The target is the Lysozyme inhibitor LprI-like N-terminal domain-containing protein from Pantoea.

Target sequence: MKKGIIVFLFFGVLQNYANAQDVCGKAVNDGEVFSCFNSAKQAAEKTLNEEYIAAKNRIAAEYSASPADLQSYTSTLTESQRGWLKYRDGQCNLESFMAEKGTVTYDTLKDKCVARVDLERVEQLKAIPYE

Starting nanobody, numbered sequentially along the chain: QVKLEESGGGLVQAGGSLRLSCAASGSTSSILAMGWFRQAPGKEREFVADIAWSSDKAYYADSVKGRFTIYRDNYKNTVYLQMNSLKPEDTAVYYCNAALSLSFEEYWGQGTQVTVSS

Structure prediction before any mutation:
């Protein structure tokens, strides 16, 4: 039985991964910042898409003897992913809200948000199927 | 929108081979994976195989491993299922499936009949 709250892991990494996760901290101008986050978004989307397919195939392996459960679990994952996509779009609109559309700042904020939310979803997908 | 067209089904004797094809048309640049399911009369639809578009990694149901091979044409939006050492229990309607990256929608073909006689 695993609790979703692991205080030791939180304290065990006292340097907060958020500080270590600024992958674009070396960019020195707006163009370099945009290019960096656009590349991070593209990489995150590739990782997300690969993990989604991997998760579907782990379900297929686990439920190979139970076609009804295989179909039901896979359908549930697909609906969950589509709902998550709507969440991501809304969230990233919120995070870019204060920037003017059509500017480098707006696009950078959107890409930064998408990259982060995609990688958070990747971790959720890696846990599928649940025991 | 993606449209899927299956072909290559038919009647074959046990131990024989068939190759199924599924051609995707429409908004195909966002395909994540394509694959095959099958449904025998009175049974539920079951997974057969799929292939991830970016990695070309293939996955198979246990019942077809070693006998079926899924692969795709790099220059077409087409997936193939080579079916060897066919058994009467492989008799089913085979459905092509595609999943998309932008919407995570899934599309299905109309199916192609495979009949394996003793």
């Amino acid at each position: 039985m695993k609790k979703g709250i692991i205080v030791f892991l939180f304290f065990g990494v006292l340097q907060n991964y958020a500080n270590a996760q600024d992958v674009c901290g070396k960019a020195v101008n707006d163009g370099e910042v945009f290019s960096c986050f656009n590349s991070a978004k593209q990489a995150a989307e590739k990782t997300l898409n690969e993990e989604y397919i991997a998760a579907k195939n782990r379900i297929a392996a686990e439920y190979s003897a139970s076609p009804a459960d295989l179909q039901s679990y896979t359908s549930t994952l697909t609906e969950s992913q589509r709902g998550w996509l709507k969440y991501r779009d809304g969230q990233c609109n919120l995070e870019s809200f204060m920037a003017e559309k059509g500017t480098v700042t707006y696009d950078t904020l959107k890409d930064k948000c998408v990259a982060r939310v995609d990688l958070e979803r990747v971790e959720q997908l890696k846990a599928i199927p649940y025991e | 929108q993606v449209k899927l067209e299956e072909s290559g089904g038919g009647l074959v004797q046990a131990g024989g081979s068939l190759r199924l094809s599924c051609a995707a048309s429409g908004s195909t640049s966002s395909i994540l994976a394509m694959g095959w399911f099958r449904q025998a009369p009175g049974k539920e639809r079951e997974f057969v195989a799929d292939i991830a578009w970016s990695s070309d990694k293939a996955y198979y149901a246990d019942s077809v491993k070693g006998r079926f091979t899924i692969y795709r044409d790099n220059y077409k939006n087409t997936v193939y299922l080579q079916m060897n050492s066919l058994k009467p229990e492989d008799t089913a309607v085979y459905y092509c499936n595609a999943a998309l990256s932008l919407s995570f929608e899934e599309y299905w073909g109309q199916g192609t009949q495979v009949t394996v006689s003793s």

Every structure and binding outcome here comes from computation rather than experiment.

In the binder's CDR3, F104 packs against target Y52 and Q81. What consequence does F104Y have for binding?

Result: Predicted binding becomes stronger, and this mutant becomes the working design. Y104 keeps the packing and adds hydrogen bonds to target N49 and Q81. Its hydroxyl probably suits these polar neighbours while the ring preserves the fit.

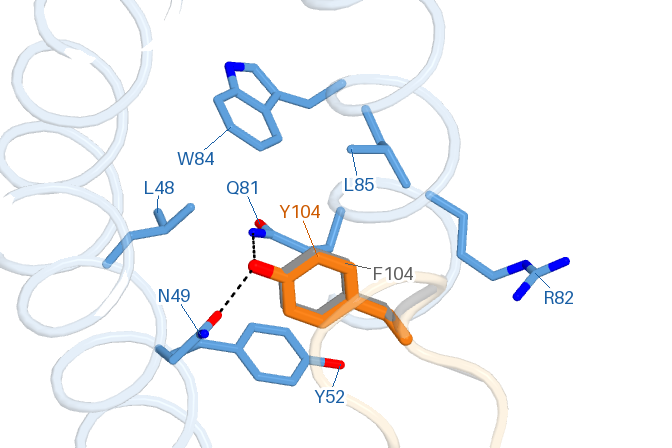
F104Y is shown near target N49, Y52 and Q81, with the old side chain gray, the new one orange and target residues blue. Only one of the repeated predictions is pictured each time, with dashes for its possible hydrogen bonds; some don't hold up in repeat predictions, and the text doesn't count them.

Also in CDR3, S101 grazes target N49, and S103 has a backbone hydrogen bond with target R82. Is S101G together with S103T harmful or helpful?

Result: Helpful, by prediction, and both substitutions are kept. G101 and T103 make the same contacts as before, while binder L32 loses its packing on target Y52. The contacts do not explain the gain, and neither substitution can be credited alone.

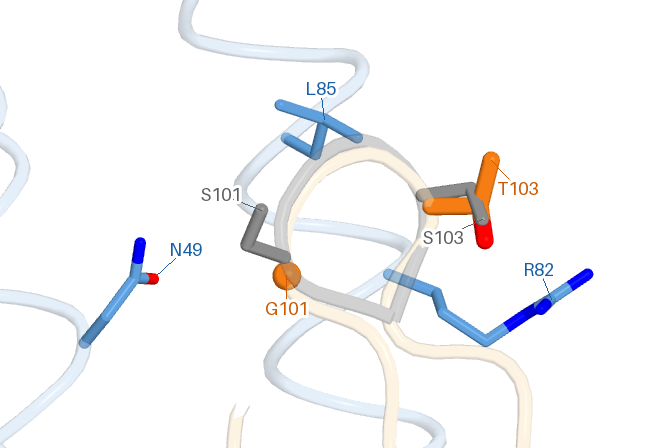
S101G and S103T are shown with target N49, R82 and L85.

Binder Y104 hydrogen-bonds to target N49 and Q81 and rests against Y52 and Q81. Which binds more strongly, the Y104F mutant or the working design?

Result: The working design is predicted to bind more strongly, so Y104 stays. F104 retains the packing but loses the hydrogen bonds, supporting the idea that the hydroxyl matters on this ring.

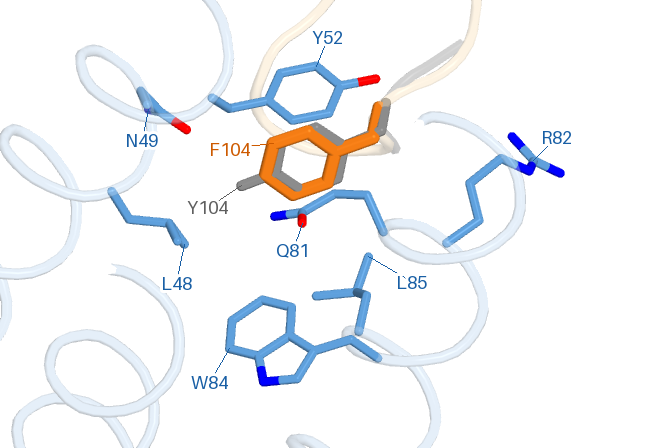
Y104F is shown near target N49, Y52 and Q81.

In the binder's CDR1, L32 lies against target N49 and I53. What does L32I do to binding?

Result: Modelled binding strengthens, and I32 is carried forward. It touches the same residues, while the backbone hydrogen bond with target R82 passes from binder T103 to Y104. Isoleucine branches closer to the backbone, which may seat the loops a little differently.

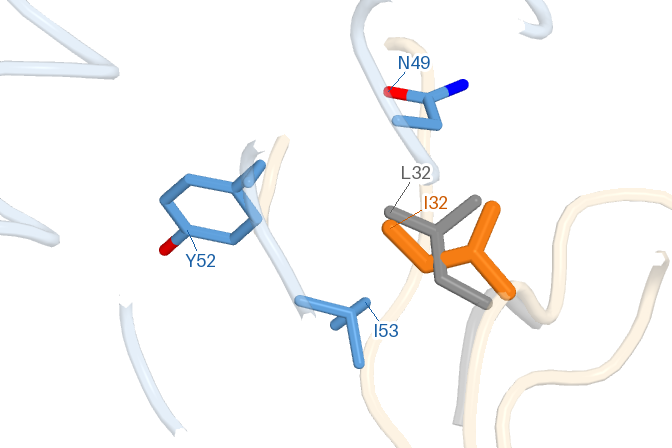
L32I is shown beside target N49, Y52 and I53.

Binder Y104 now has that backbone bond to target R82 alongside its contacts with N49, Y52 and Q81. Is Y104N harmful or helpful?

Result: Very harmful, according to the prediction, and the substitution is dropped. The mutant cannot be placed reliably on the target, so there are no new contacts to read. Asparagine can form hydrogen bonds but probably lacks the reach and packing surface of tyrosine.

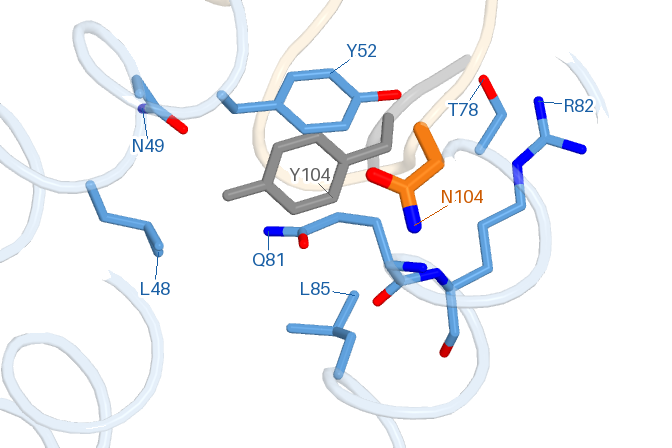
Y104N is laid onto the earlier design's pose, near target N49, Y52, Q81 and R82.

In CDR3, binder L102 only brushes target E45 and L85, while E106 forms a salt bridge with target K56. How does a mutant carrying L102K and E106D rank against the working design?

Result: The mutant is predicted to bind more strongly and becomes the working design. K102 has just a marginal contact with target L85, and D106 keeps the salt bridge. The shorter acid may hold K56 with less flexibility, or lysine may suit a peripheral position better than leucine, but their effects cannot be separated.

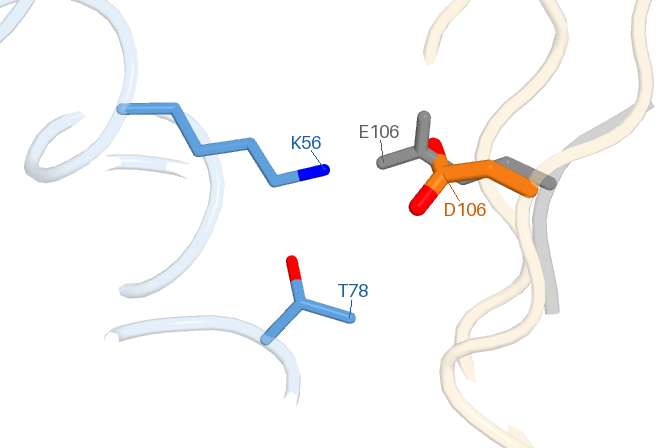
E106D is shown with target K56 and T78.

Binder Y104 at this stage hydrogen-bonds to target N49 and packs against Y52 and Q81. What consequence does Y104H have for binding?

Result: Predicted binding becomes much weaker, and tyrosine stays. H104 packs against target L48, Y52, Q81 and L85 and hydrogen-bonds to N49 and Q81, so the contacts do not account for the loss. The smaller, more polar ring may be costlier to bury.

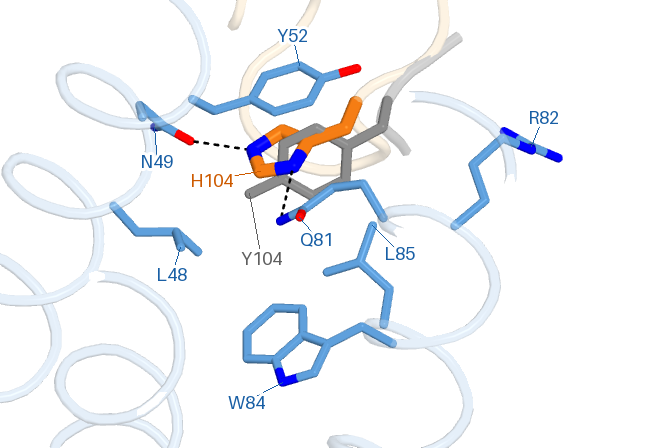
Y104H is shown among target L48, N49, Y52, Q81 and L85.

Y104L puts an aliphatic side chain in place of the binder ring that bonds to target N49 and lies against Y52 and Q81. Is it harmful or helpful?

Result: Harmful by a wide margin in the model, so it is not kept. L104 packs against target Y52, Q81, R82 and L85 and has a backbone hydrogen bond with R82, but none with N49. Elsewhere, binder S55 gains contact with target E50, while binder E46 and F47 lose their packing on target P67 and A60, respectively. Hydrophobic bulk alone seems unable to replace tyrosine.

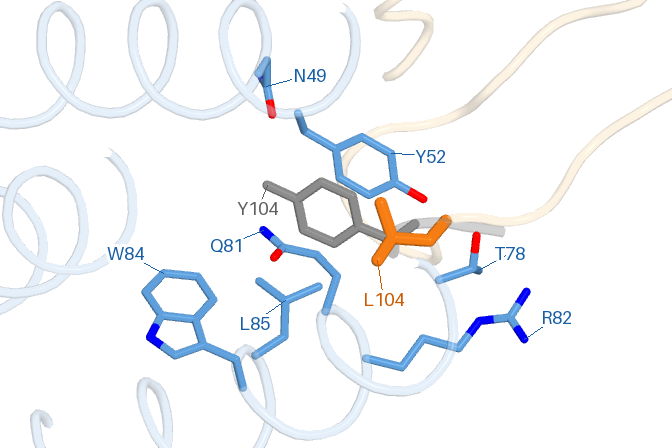
Y104L is shown near target N49, Y52, Q81, R82 and L85.

In the binder's CDR2, D50 hydrogen-bonds to target N57. Which binds more strongly, the D50N mutant or the working design?

Result: Neither; they look about equivalent in the prediction, and the working design is unchanged. N50 keeps the hydrogen bond and also packs against N57, suggesting that this contact does not need a negative charge.

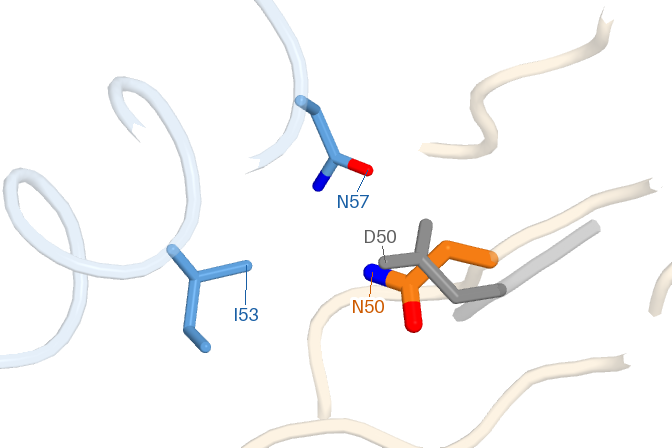
D50N is shown beside target I53 and N57.

Binder A33, in CDR1, sits against target I53, while Y104 engages target N49, Y52 and Q81. What do A33L and Y104E together do to binding?

Result: Computed binding becomes far weaker, and both are discarded. No dependable bound arrangement emerges. Putting a charge in place of the ring is a plausible cause, given the other losses at 104, but leucine could also crowd target I53.

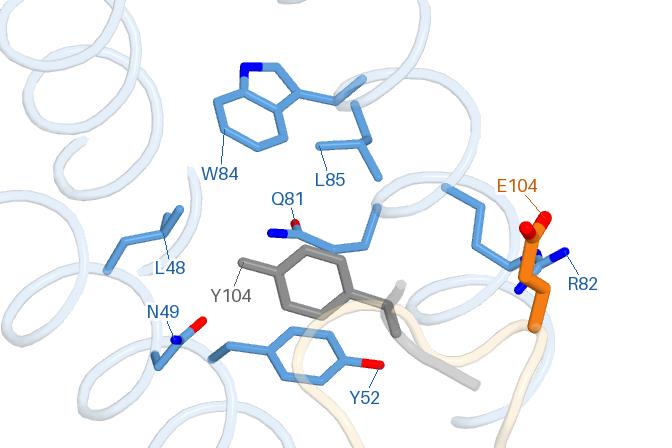
Y104E is laid onto the earlier design's pose, near target N49, Y52 and Q81.

Binder D106 pairs with target K56 in a salt bridge. Is D106S harmful or helpful?

Result: Harmful, the prediction suggests, so D106 remains. S106 scarcely reaches K56, and the salt bridge is gone. A short, neutral side chain probably cannot replace the attraction between opposite charges.

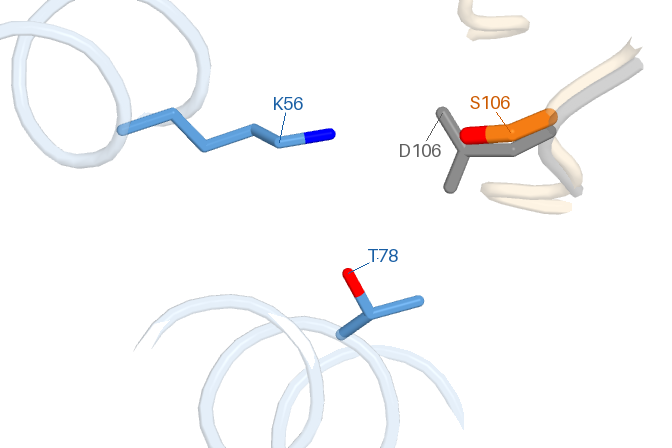
D106S is shown with target K56 and T78.

Binder A33 touches target I53, and Y104 bonds to target N49 while packing against Y52 and Q81. How does a mutant with A33G and Y104S rank against the working design?

Result: The working design is expected to bind far more strongly and is retained. The mutant has no trustworthy modelled position on the target. Both substitutions remove packing surface, which may explain the loss, though the share of each is unknown.

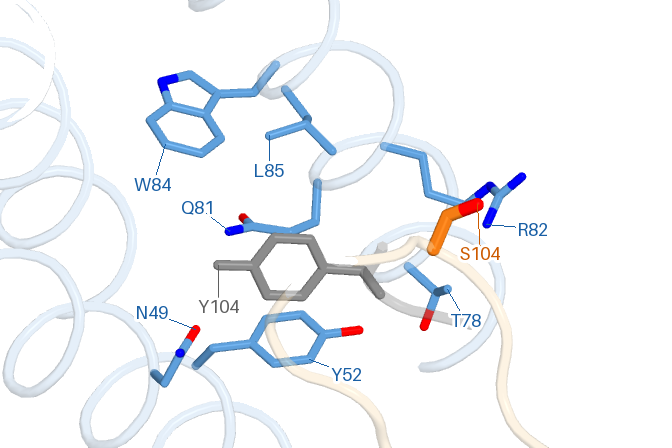
Y104S is laid onto the earlier design's pose, near target N49, Y52 and Q81.

D50R reverses the charge of the binder residue that hydrogen-bonds to target N57. What consequence does it have for binding?

Result: Predicted binding becomes stronger, and R50 joins the working design. It keeps the bond to N57 and adds packing against target K56. Since neutral asparagine makes little difference here, and K56 is itself positive, arginine's long reach is a likelier explanation than its charge.

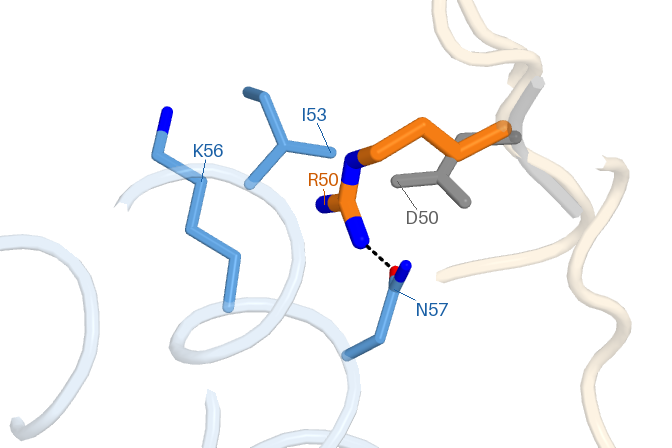
D50R is shown beside target I53, K56 and N57.

With R50 in place, binder Y104 still bonds to target N49 and rests on Y52 and Q81. Is Y104H harmful or helpful in this setting?

Result: Harmful, as modelled, though less severely than before, and Y104 is kept. H104 again packs against target L48, Y52, Q81 and L85 and bonds to N49 and Q81. Binder E105 gains packing on target R82, while binder I32 loses it on target Y52. Touching more residues apparently does not make up for tyrosine's fit.

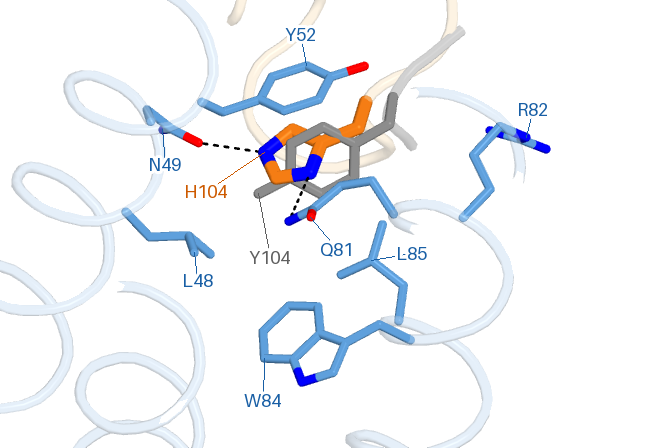
Y104H is shown with target L48, N49, Y52, Q81 and L85.

Binder I32 now packs against target N49, Y52 and I53, and G101 makes only glancing contact with N49. Which binds more strongly, the working design or a mutant with I32V and G101S?

Result: The working design, by a large predicted margin, so neither substitution is kept. V32 holds on to N49 and I53 but loses Y52, S101 still only skims N49, and binder D62 gains a hydrogen bond to target S64. Reduced packing at 32 or the loss of glycine's backbone freedom could be responsible, or both.

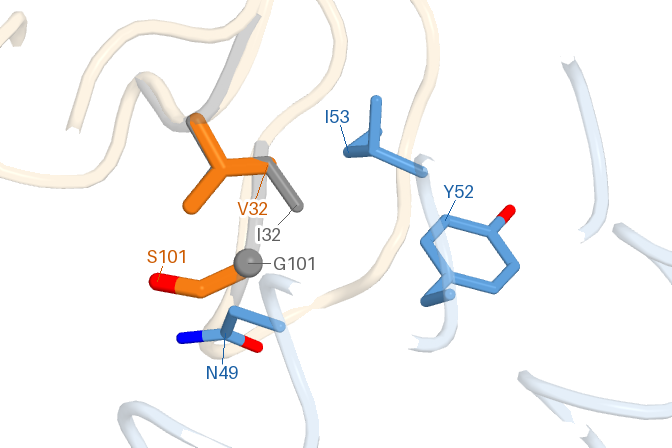
I32V and G101S are shown with target N49, Y52 and I53.

The best design overall carries L32I, D50R, S101G, L102K, S103T, F104Y and E106D. It is predicted to bind far better than the starting nanobody, with a confidently modelled interface.

Final sequence: QVKLEESGGGLVQAGGSLRLSCAASGSTSSIIAMGWFRQAPGKEREFVARIAWSSDKAYYADSVKGRFTIYRDNYKNTVYLQMNSLKPEDTAVYYCNAALGKTYEDYWGQGTQVTVSS

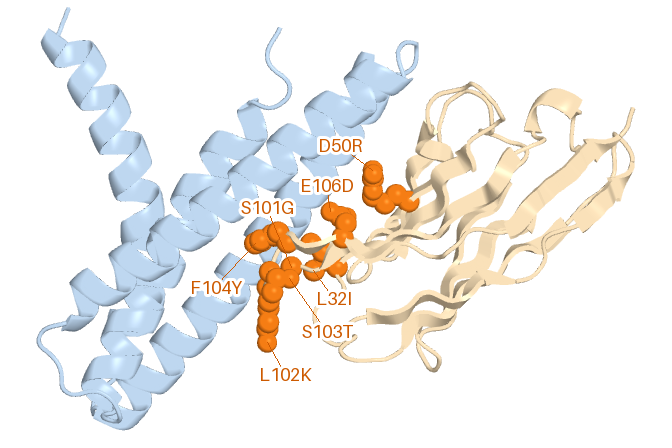
The whole final complex is shown with the target pale blue, the binder pale orange and side chains that differ from the start as orange spheres.

On this mostly helical target surface, the predictions favor tyrosine at binder position 104 above all, with its ring against target Y52 and Q81 and a hydrogen bond to N49. They also favor an acid at 106 to pair with target K56, and a long hydrogen-bonding side chain, arginine, at 50 to reach both K56 and N57. Isoleucine suits position 32, against target N49, Y52 and I53.

Around these, binder A33 meets target I53, binder S54 bonds to target E50, and binder Y59 rests on target N57. Framework residues E44, E46 and F47 lie against target A68, P67 and A60, respectively. Binder G101, K102 and T103 belong to favored pairs of substitutions, but their individual value is unknown, as is that of aspartate over glutamate at 106.

The predictions argue against replacing Y104, even with another ring, and against trading the acid at 106 for serine. They also disfavor shortening I32 while restoring serine at 101.